A phenylalanine sits amid a run of aromatic side chains, flanked by lysines and aspartates, in the helical C-terminal stretch of our target, an ArnR1-like winged helix-turn-helix domain-containing protein from Methanosarcinaceae.

Target: MKPFQKRSRLEIIRDILKVIRESNNSISPTKLQRFSNLSFQMFEEYVKDLEKKGLIEAKPYKEKRKIYSLTDKGRTFLDKYQDFVNFLADFGL

The binder is a nanobody, numbered sequentially along its chain, and it begins without a reliable pose on the target.

Starting nanobody: QVQLVESGGGLVQAGGSLRLSCAASGRTSSTYIMGWFRQAPGKERESVAAIEVEYGFTHYADSVKGRFTISRDNSKNTVYLQMNSLKPEDTAVYYCAARARFGGSGGNPITYWGQGTQVTVSS

A model of the two together, with the target as the first chain:
């Protein structure tokens, strides 16, 4: 057991998607950043990429606010996450 | 049940570029990640790059970041490795690999390997 480990990129992506799913598929950017344990800069970079890849979507919400939700593609990524991790780990990525 | 055929290897001068191709055939619809690996004489096989089929996330070994780019053409079941700024230490047999799961979500994953293509980088 190791006393400390930084999260890999895949782990951060999984955590972001899990937080959205656990928030009834609807969460504000501020709560998502907080619960994903990311700095503002990292959070913006990750969510921009996840939106571009079609794993999450931003939806307008009351009074010019927005929320994030998983797409079908994002849910499928979570379902297959362990297979991705196993493949990359087996071969040193 | 998945066959992989690599092409595009050859001899190139240091600083040059090559593009490897890997054509997949057979029961390719169950493939969820594909990648490139390499093995130099006297060394163990090491991963180079991987791409997640559905999502397009790419992953690279530190030694090739910024120089190599993996991409995929889903319509042709083909994965590419663009290798730029090649160095003599990139000399190796490059293998394509694909990981698939059959029998629905409960099947065990299987990894298929190509026969390899030689890349030689002269100084």
């Amino acid at each position: 057991m190791k006393p400390f480990q930084k999260r890999s990129r895949l782990e951060i992506i999984r955590d972001i998607l899990k937080v959205i799913r656990e928030s009834n598929n609807s969460i504000s950017p501020t709560k998502l950043q907080r619960f994903s344990n990311l700095s503002f800069q990292m959070f913006e970079e990750y969510v921009k990429d996840l939106e571009k890849k079609g794993l999450i979507e931003a939806k307008p919400y009351k009074e010019k606010r927005k929320i994030y939700s998983l797409t079908d593609k994002g849910r499928t990524f979570l379902d297959k996450y362990q297979d991705f991790v196993n493949f990359l780990a087996d071969f040193g990525l | 049940q998945v066959q992989l055929v690599e092409s595009g290897g050859g001899l190139v001068q240091a600083g040059g570029s090559l593009r490897l191709s890997c054509a997949a055939s057979g029961r390719t619809s169950s493939t969820y990640i594909m990648g490139w690996f390499r093995q130099a004489p006297g060394k163990e096989r090491e991963s180079v790059a991987a791409i997640e089929v559905e999502y397009g996330f790419t992953h690279y070994a530190d030694s090739v970041k910024g120089r190599f780019t993996i991409s995929r053409d889903n319509s042709k079941n083909t994965v590419y490795l663009q290798m730029n700024s090649l160095k003599p230490e990139d000399t190796a047999v490059y293998y394509c690999a694909a990981r698939a799961r059959f029998g629905g979500s409960g099947g065990n994953p299987i990894t298929y390997w190509g026969q390899g293509t030689q890349v030689t980088v002269s100084s």

All structures and binding changes here are computed, and none has been checked by experiment. Substitutions are always in the nanobody, and each design is made from and compared with the incumbent, the best so far.

## Design 1

Y32->F/Y55->E is predicted to leave binding about the same. CDR1 loses a hydroxyl and CDR2 trades a ring for an acid, but the nanobody still has no settled position. The start remains the incumbent.

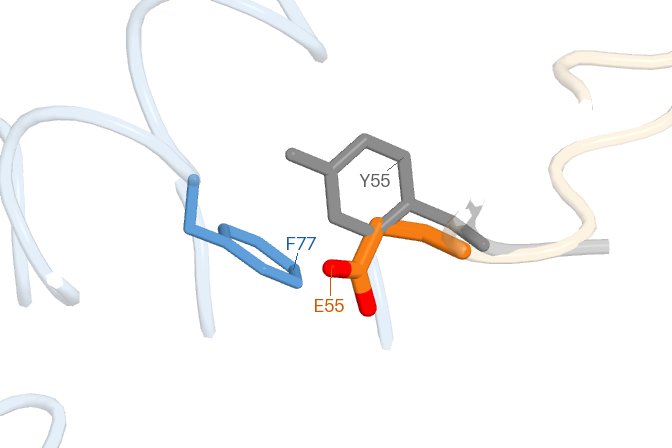
Y55->E near target F77, with the old binder laid onto the new pose; in close-ups, old side chains are gray, new ones orange and target residues blue. Here and below, any dashes link polar atoms that lie close in one sampled model; the discussion ignores those that don't recur across predictions.

## Design 2

I33->V/Y55->P is predicted to diminish binding. Valine trims a CDR1 side chain, while proline removes an aromatic group and constrains the CDR2 backbone. Neither pose is dependable enough to explain the drop, and the pair is discarded.

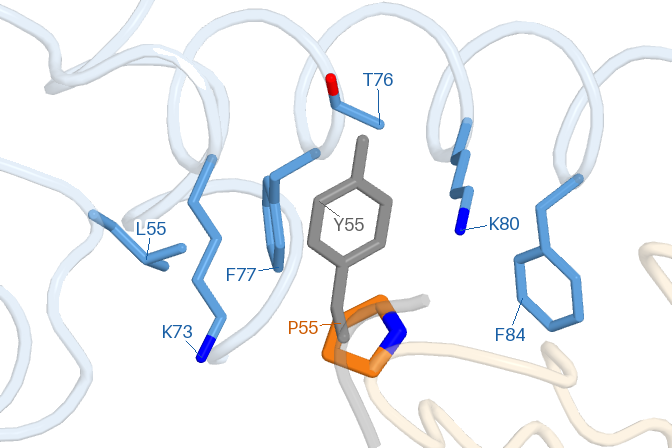
Y55->P with target L55, K73, T76, F77, K80 and F84.

## Design 3

With Y55->D/F57->E, predicted binding falls. Two CDR2 aromatics become carboxylates, which are costly to bury, though without a credible pose that explanation is conjecture. The start stays.

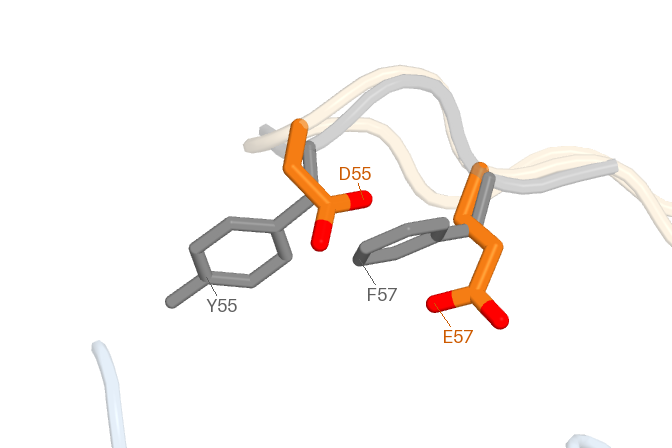
Y55->D/F57->E, with the old binder laid onto the new pose and no target residue close enough to draw.

## Design 4

Y55->P/H59->R/R99->G is expected to diminish binding. CDR2 gains a proline and a positive charge, and CDR3 loses a long side chain. The placement stays uncertain, so the effects cannot be separated, and none is kept.

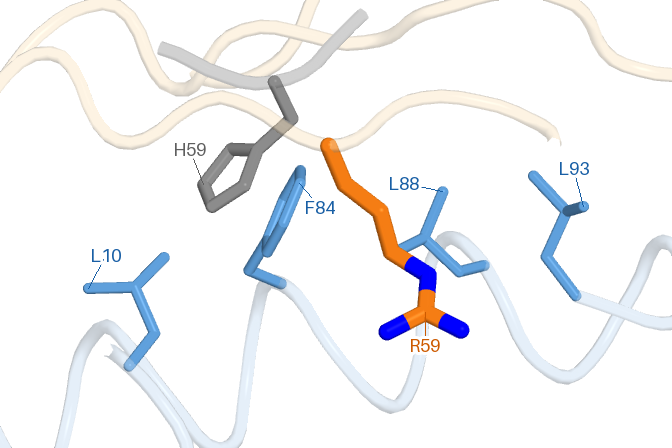
H59->R with target L10, F84, L88 and L93.

## Design 5

For I33->R/G56->S, the prediction is weaker binding. A compact CDR1 hydrophobe becomes long and charged, and CDR2 gives up a flexible glycine. There are no trustworthy contacts to interpret, and the start remains the incumbent.

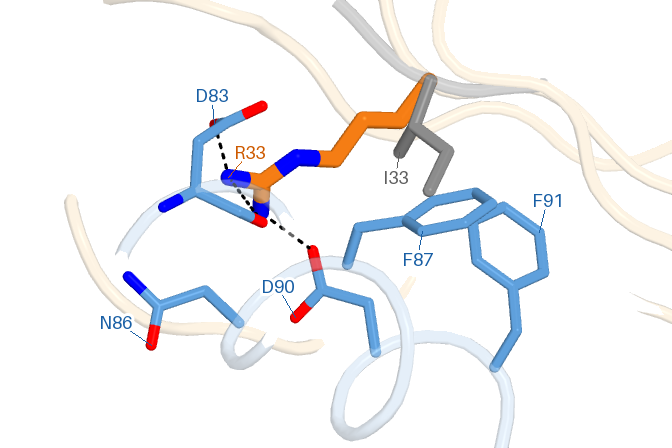
I33->R near target D83, N86, F87, D90 and F91, with the old binder laid onto the new pose.

## Design 6

Y55->F is predicted to boost binding greatly. A well-defined pose appears, with the new CDR2 ring lying against target K73, T76, F77 and K80. Only a hydroxyl has gone, so I infer that this patch, an aromatic ring among threonine and the aliphatic stems of lysines, prefers a wholly nonpolar partner. This becomes the incumbent.

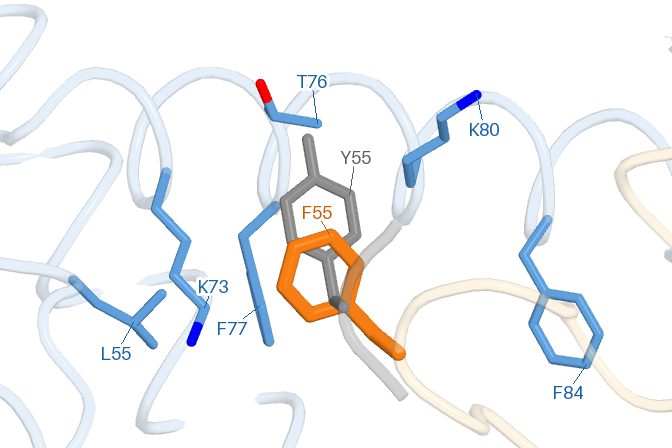
Y55->F with target L55, K73, T76, F77, K80 and F84.

## Design 7

F57->V/R99->M is predicted to diminish binding sharply. In the incumbent, nanobody F57 nestles among target L10, F77, K80, Y81 and F84, while R99 in CDR3 rests on target F87 and forms a salt bridge with D90. Valine offers less surface and methionine has no charge; either could explain why the pose dissolves. Both are dropped.

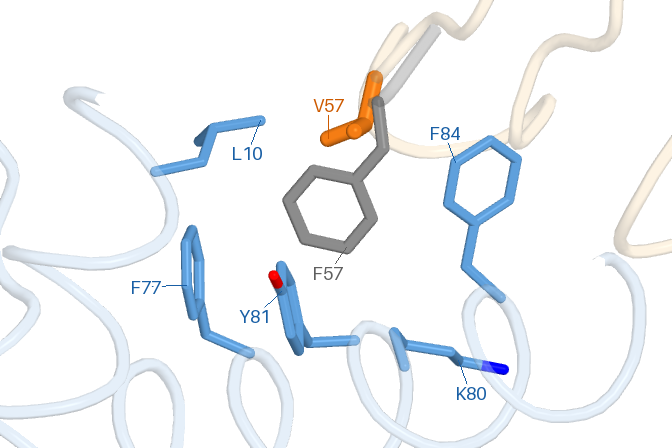
F57->V among target L10, F77, K80, Y81 and F84, with the variant laid onto the earlier pose.

## Design 8

F55->L brings a steep fall in predicted binding. The ring's contacts with target K73, T76, F77 and K80 give way to an uncertain pose. Leucine is hydrophobic too, so the patch probably needs the breadth and flatness of a ring. Phenylalanine stays.

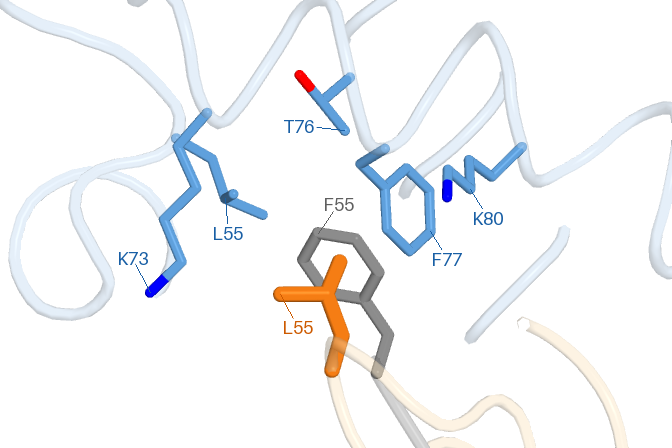
F55->L with target L55, K73, T76, F77 and K80.

## Design 9

I33->T/F55->Y is computed to diminish binding. Threonine keeps isoleucine's contacts with target F84 and F87, and framework S47 gains a hydrogen bond to the backbone of target F91. Tyrosine retains target F77 and K80 but loses K73 and T76. Each substitution brings a hydroxyl to a largely nonpolar surface, so either may be costly. The incumbent holds.

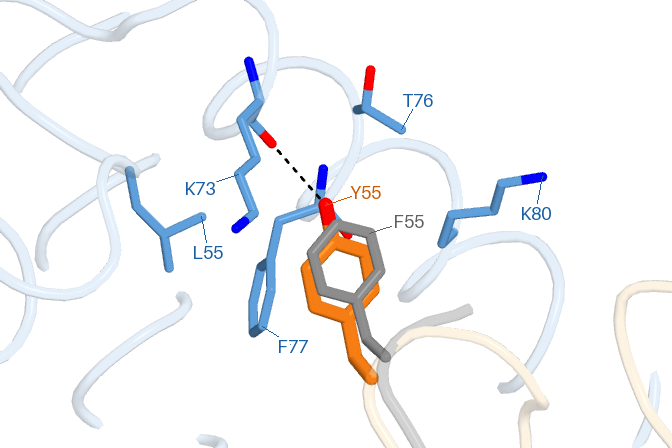
F55->Y with target L55, K73, T76, F77 and K80.

## Design 10

Predicted binding drops heavily with I33->Y/F55->D/T111->S, and the pose becomes unreliable. Tyrosine may crowd target F84 and F87, aspartate removes the ring beside target F77, and serine shortens a CDR3 residue that only grazed target F91. Design 8 suggests that losing the ring could suffice. None is retained.

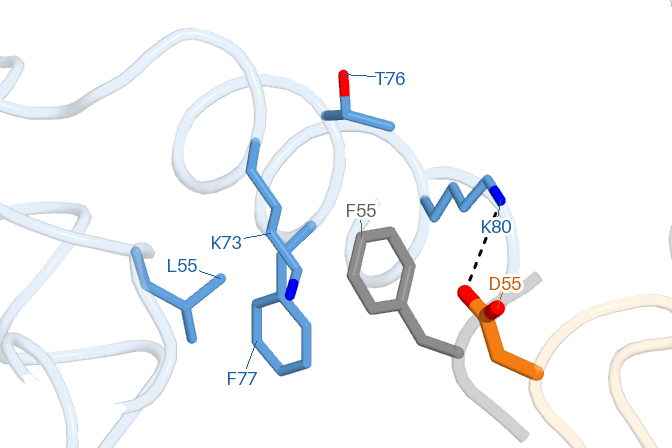
F55->D with target L55, K73, T76, F77 and K80.

## Design 11

Y32->L/R99->Y/N108->R is predicted to boost binding. Y99 exchanges the salt bridge with target D90 for a hydrogen bond and lies against F91 as well as F87, suiting a spot where aromatics meet an acid. L32 still touches target D83, and position 108 makes no lasting contact before or after.

Nanobody E52 now meets target K80 and T111 settles on F91, while A50 leaves F84. Y99 is a plausible contributor, but its effect is not isolated. All three substitutions enter the incumbent.

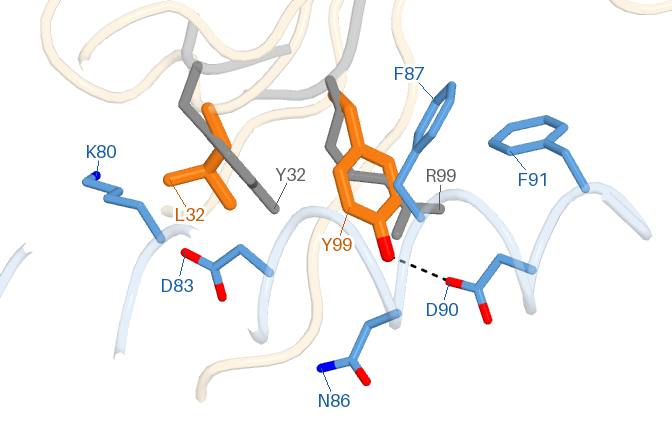
R99->Y/Y32->L with target K80, D83, N86, F87, D90 and F91.

## Design 12

I33->V/E54->I is expected to boost binding. The smaller valine still reaches target F84 and F87. In CDR2, a glutamate that only brushed target T76 and K80 becomes an isoleucine resting on K80, presumably on its hydrocarbon stem. Nanobody Y99 also fits more closely against target D90. The pair shares the credit and is carried forward.

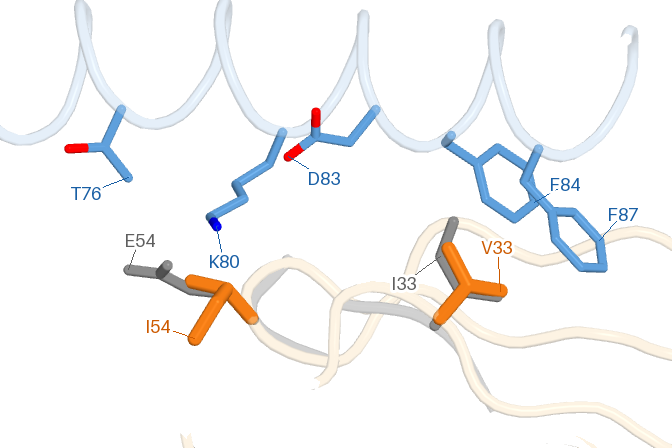
I33->V/E54->I with target T76, K80, D83, F84 and F87.

## Design 13

I54->N/F57->T/R101->P is predicted to diminish binding severely, leaving no defined pose. The incumbent used I54 against target K80, F57 in the aromatic cluster around Y81, and R101 in CDR3 for a salt bridge with target D83. Small polar residues and a proline are poor replacements, though their shares of the loss are unknown. The incumbent stands.

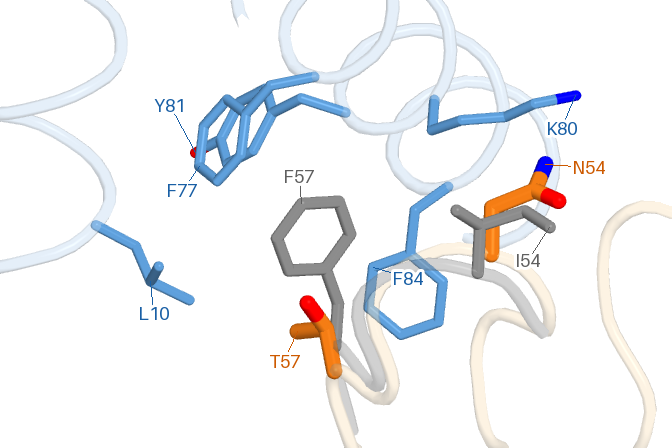
F57->T/I54->N with target L10, F77, K80, Y81 and F84, the variant laid onto the earlier pose.

## Design 14

Y99->G causes a large loss of predicted binding. Glycine scarcely reaches target F87, and the packing and hydrogen bond to D90 vanish. Nanobody A50 also loses target F87, and I54 loses K80, suggesting that the tyrosine helps seat CDR2 as well. Y99 stays.

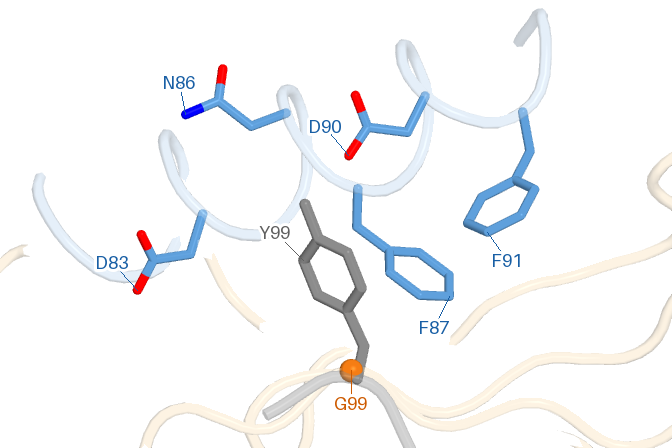
Y99->G with target D83, N86, F87, D90 and F91.

## Design 15

T31->I/F102->L is predicted to make little difference to binding. Neither the CDR1 position nor the CDR3 position touches the target consistently, before or after, which probably explains the tolerance. The incumbent is kept.

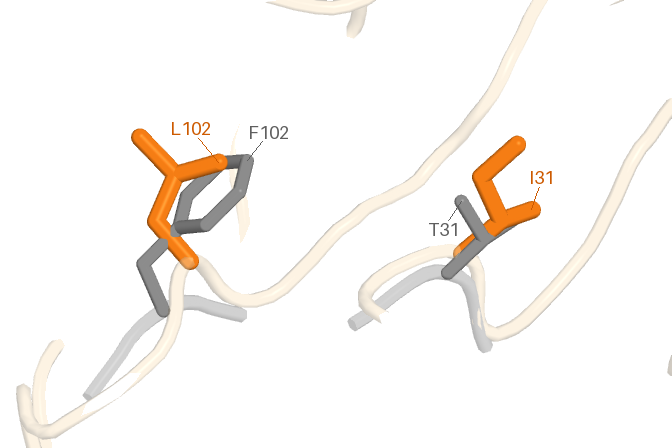
T31->I/F102->L, with no target residue close enough to draw.

## Design 16

F55->W/T58->N/T111->I is computed to diminish binding greatly. Tryptophan touches the same target residues as phenylalanine, N58 skims target L10 as well as F84, and I111 stays on F91. Nanobody H59 gains a hydrogen bond to the backbone of target L93, but L32 loses target D83, F37 loses F87 and E52 loses K80. Added bulk may shift the whole nanobody, although no single substitution can be blamed. All are dropped.

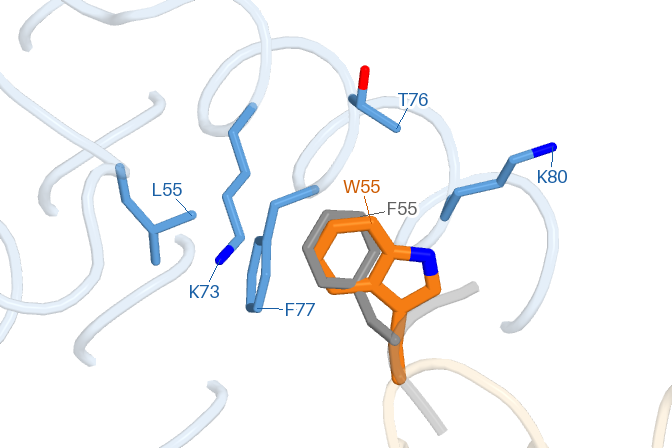
F55->W with target L55, K73, T76, F77 and K80.

## Design 17

With V33->I/Y99->W, predicted binding is much weaker. Isoleucine keeps target F84 and F87. Tryptophan lies against target N86, F87 and F91 but gives up the hydrogen bond to D90, while nanobody L32 loses target D83 and T111 loses F91. Earlier incumbents accommodated I33, so I suspect the larger ring, without a test of it alone. The incumbent is unchanged.

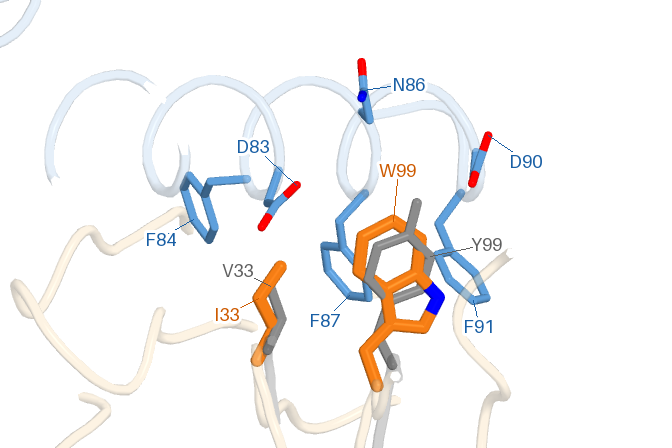
Y99->W/V33->I with target D83, F84, N86, F87, D90 and F91.

## What the target favors

Design 12 is the best overall, carrying Y32->L/I33->V/E54->I/Y55->F/R99->Y/N108->R. It has a well-defined modelled interface and is predicted to bind far better than the start.

Final nanobody: QVQLVESGGGLVQAGGSLRLSCAASGRTSSTLVMGWFRQAPGKERESVAAIEVIFGFTHYADSVKGRFTISRDNSKNTVYLQMNSLKPEDTAVYYCAAYARFGGSGGRPITYWGQGTQVTVSS

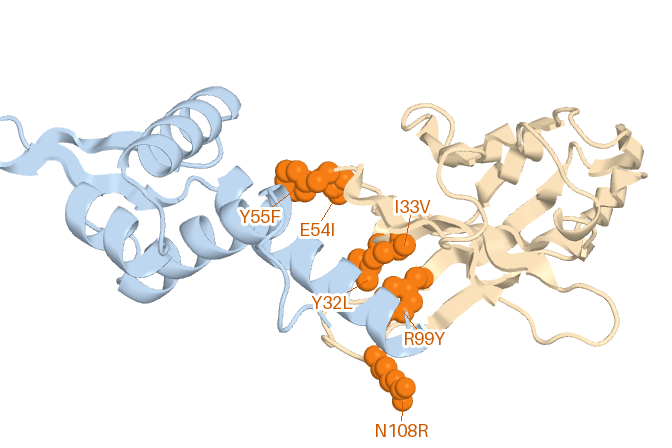
The final complex, with the target pale blue, the nanobody pale orange and side chains that differ from the start as orange spheres.

The predictions favor covering the target's aromatic helical face with closely fitted nonpolar side chains. The clearest preferences, each supported by single substitutions, are phenylalanine at nanobody position 55, against target F77 and the neighboring lysines, and tyrosine at 99, which covers target F87 while hydrogen bonding to D90.

Evidence from combined substitutions favors keeping F57 in the cluster around target Y81, a compact hydrophobe at 33 against F84 and F87, isoleucine at 54 against K80, and R101 paired with D83. Nanobody H59 and framework F37, S47 and W113 extend the modelled interface toward the target's C terminus, while positions 31 and 102 appear tolerant.

The predictions argue against stripping the rings from 55, 57 or 99, or putting a polar group at 55. Designs with tryptophan at 55 or 99 also fare poorly, so fit appears to matter more than added size.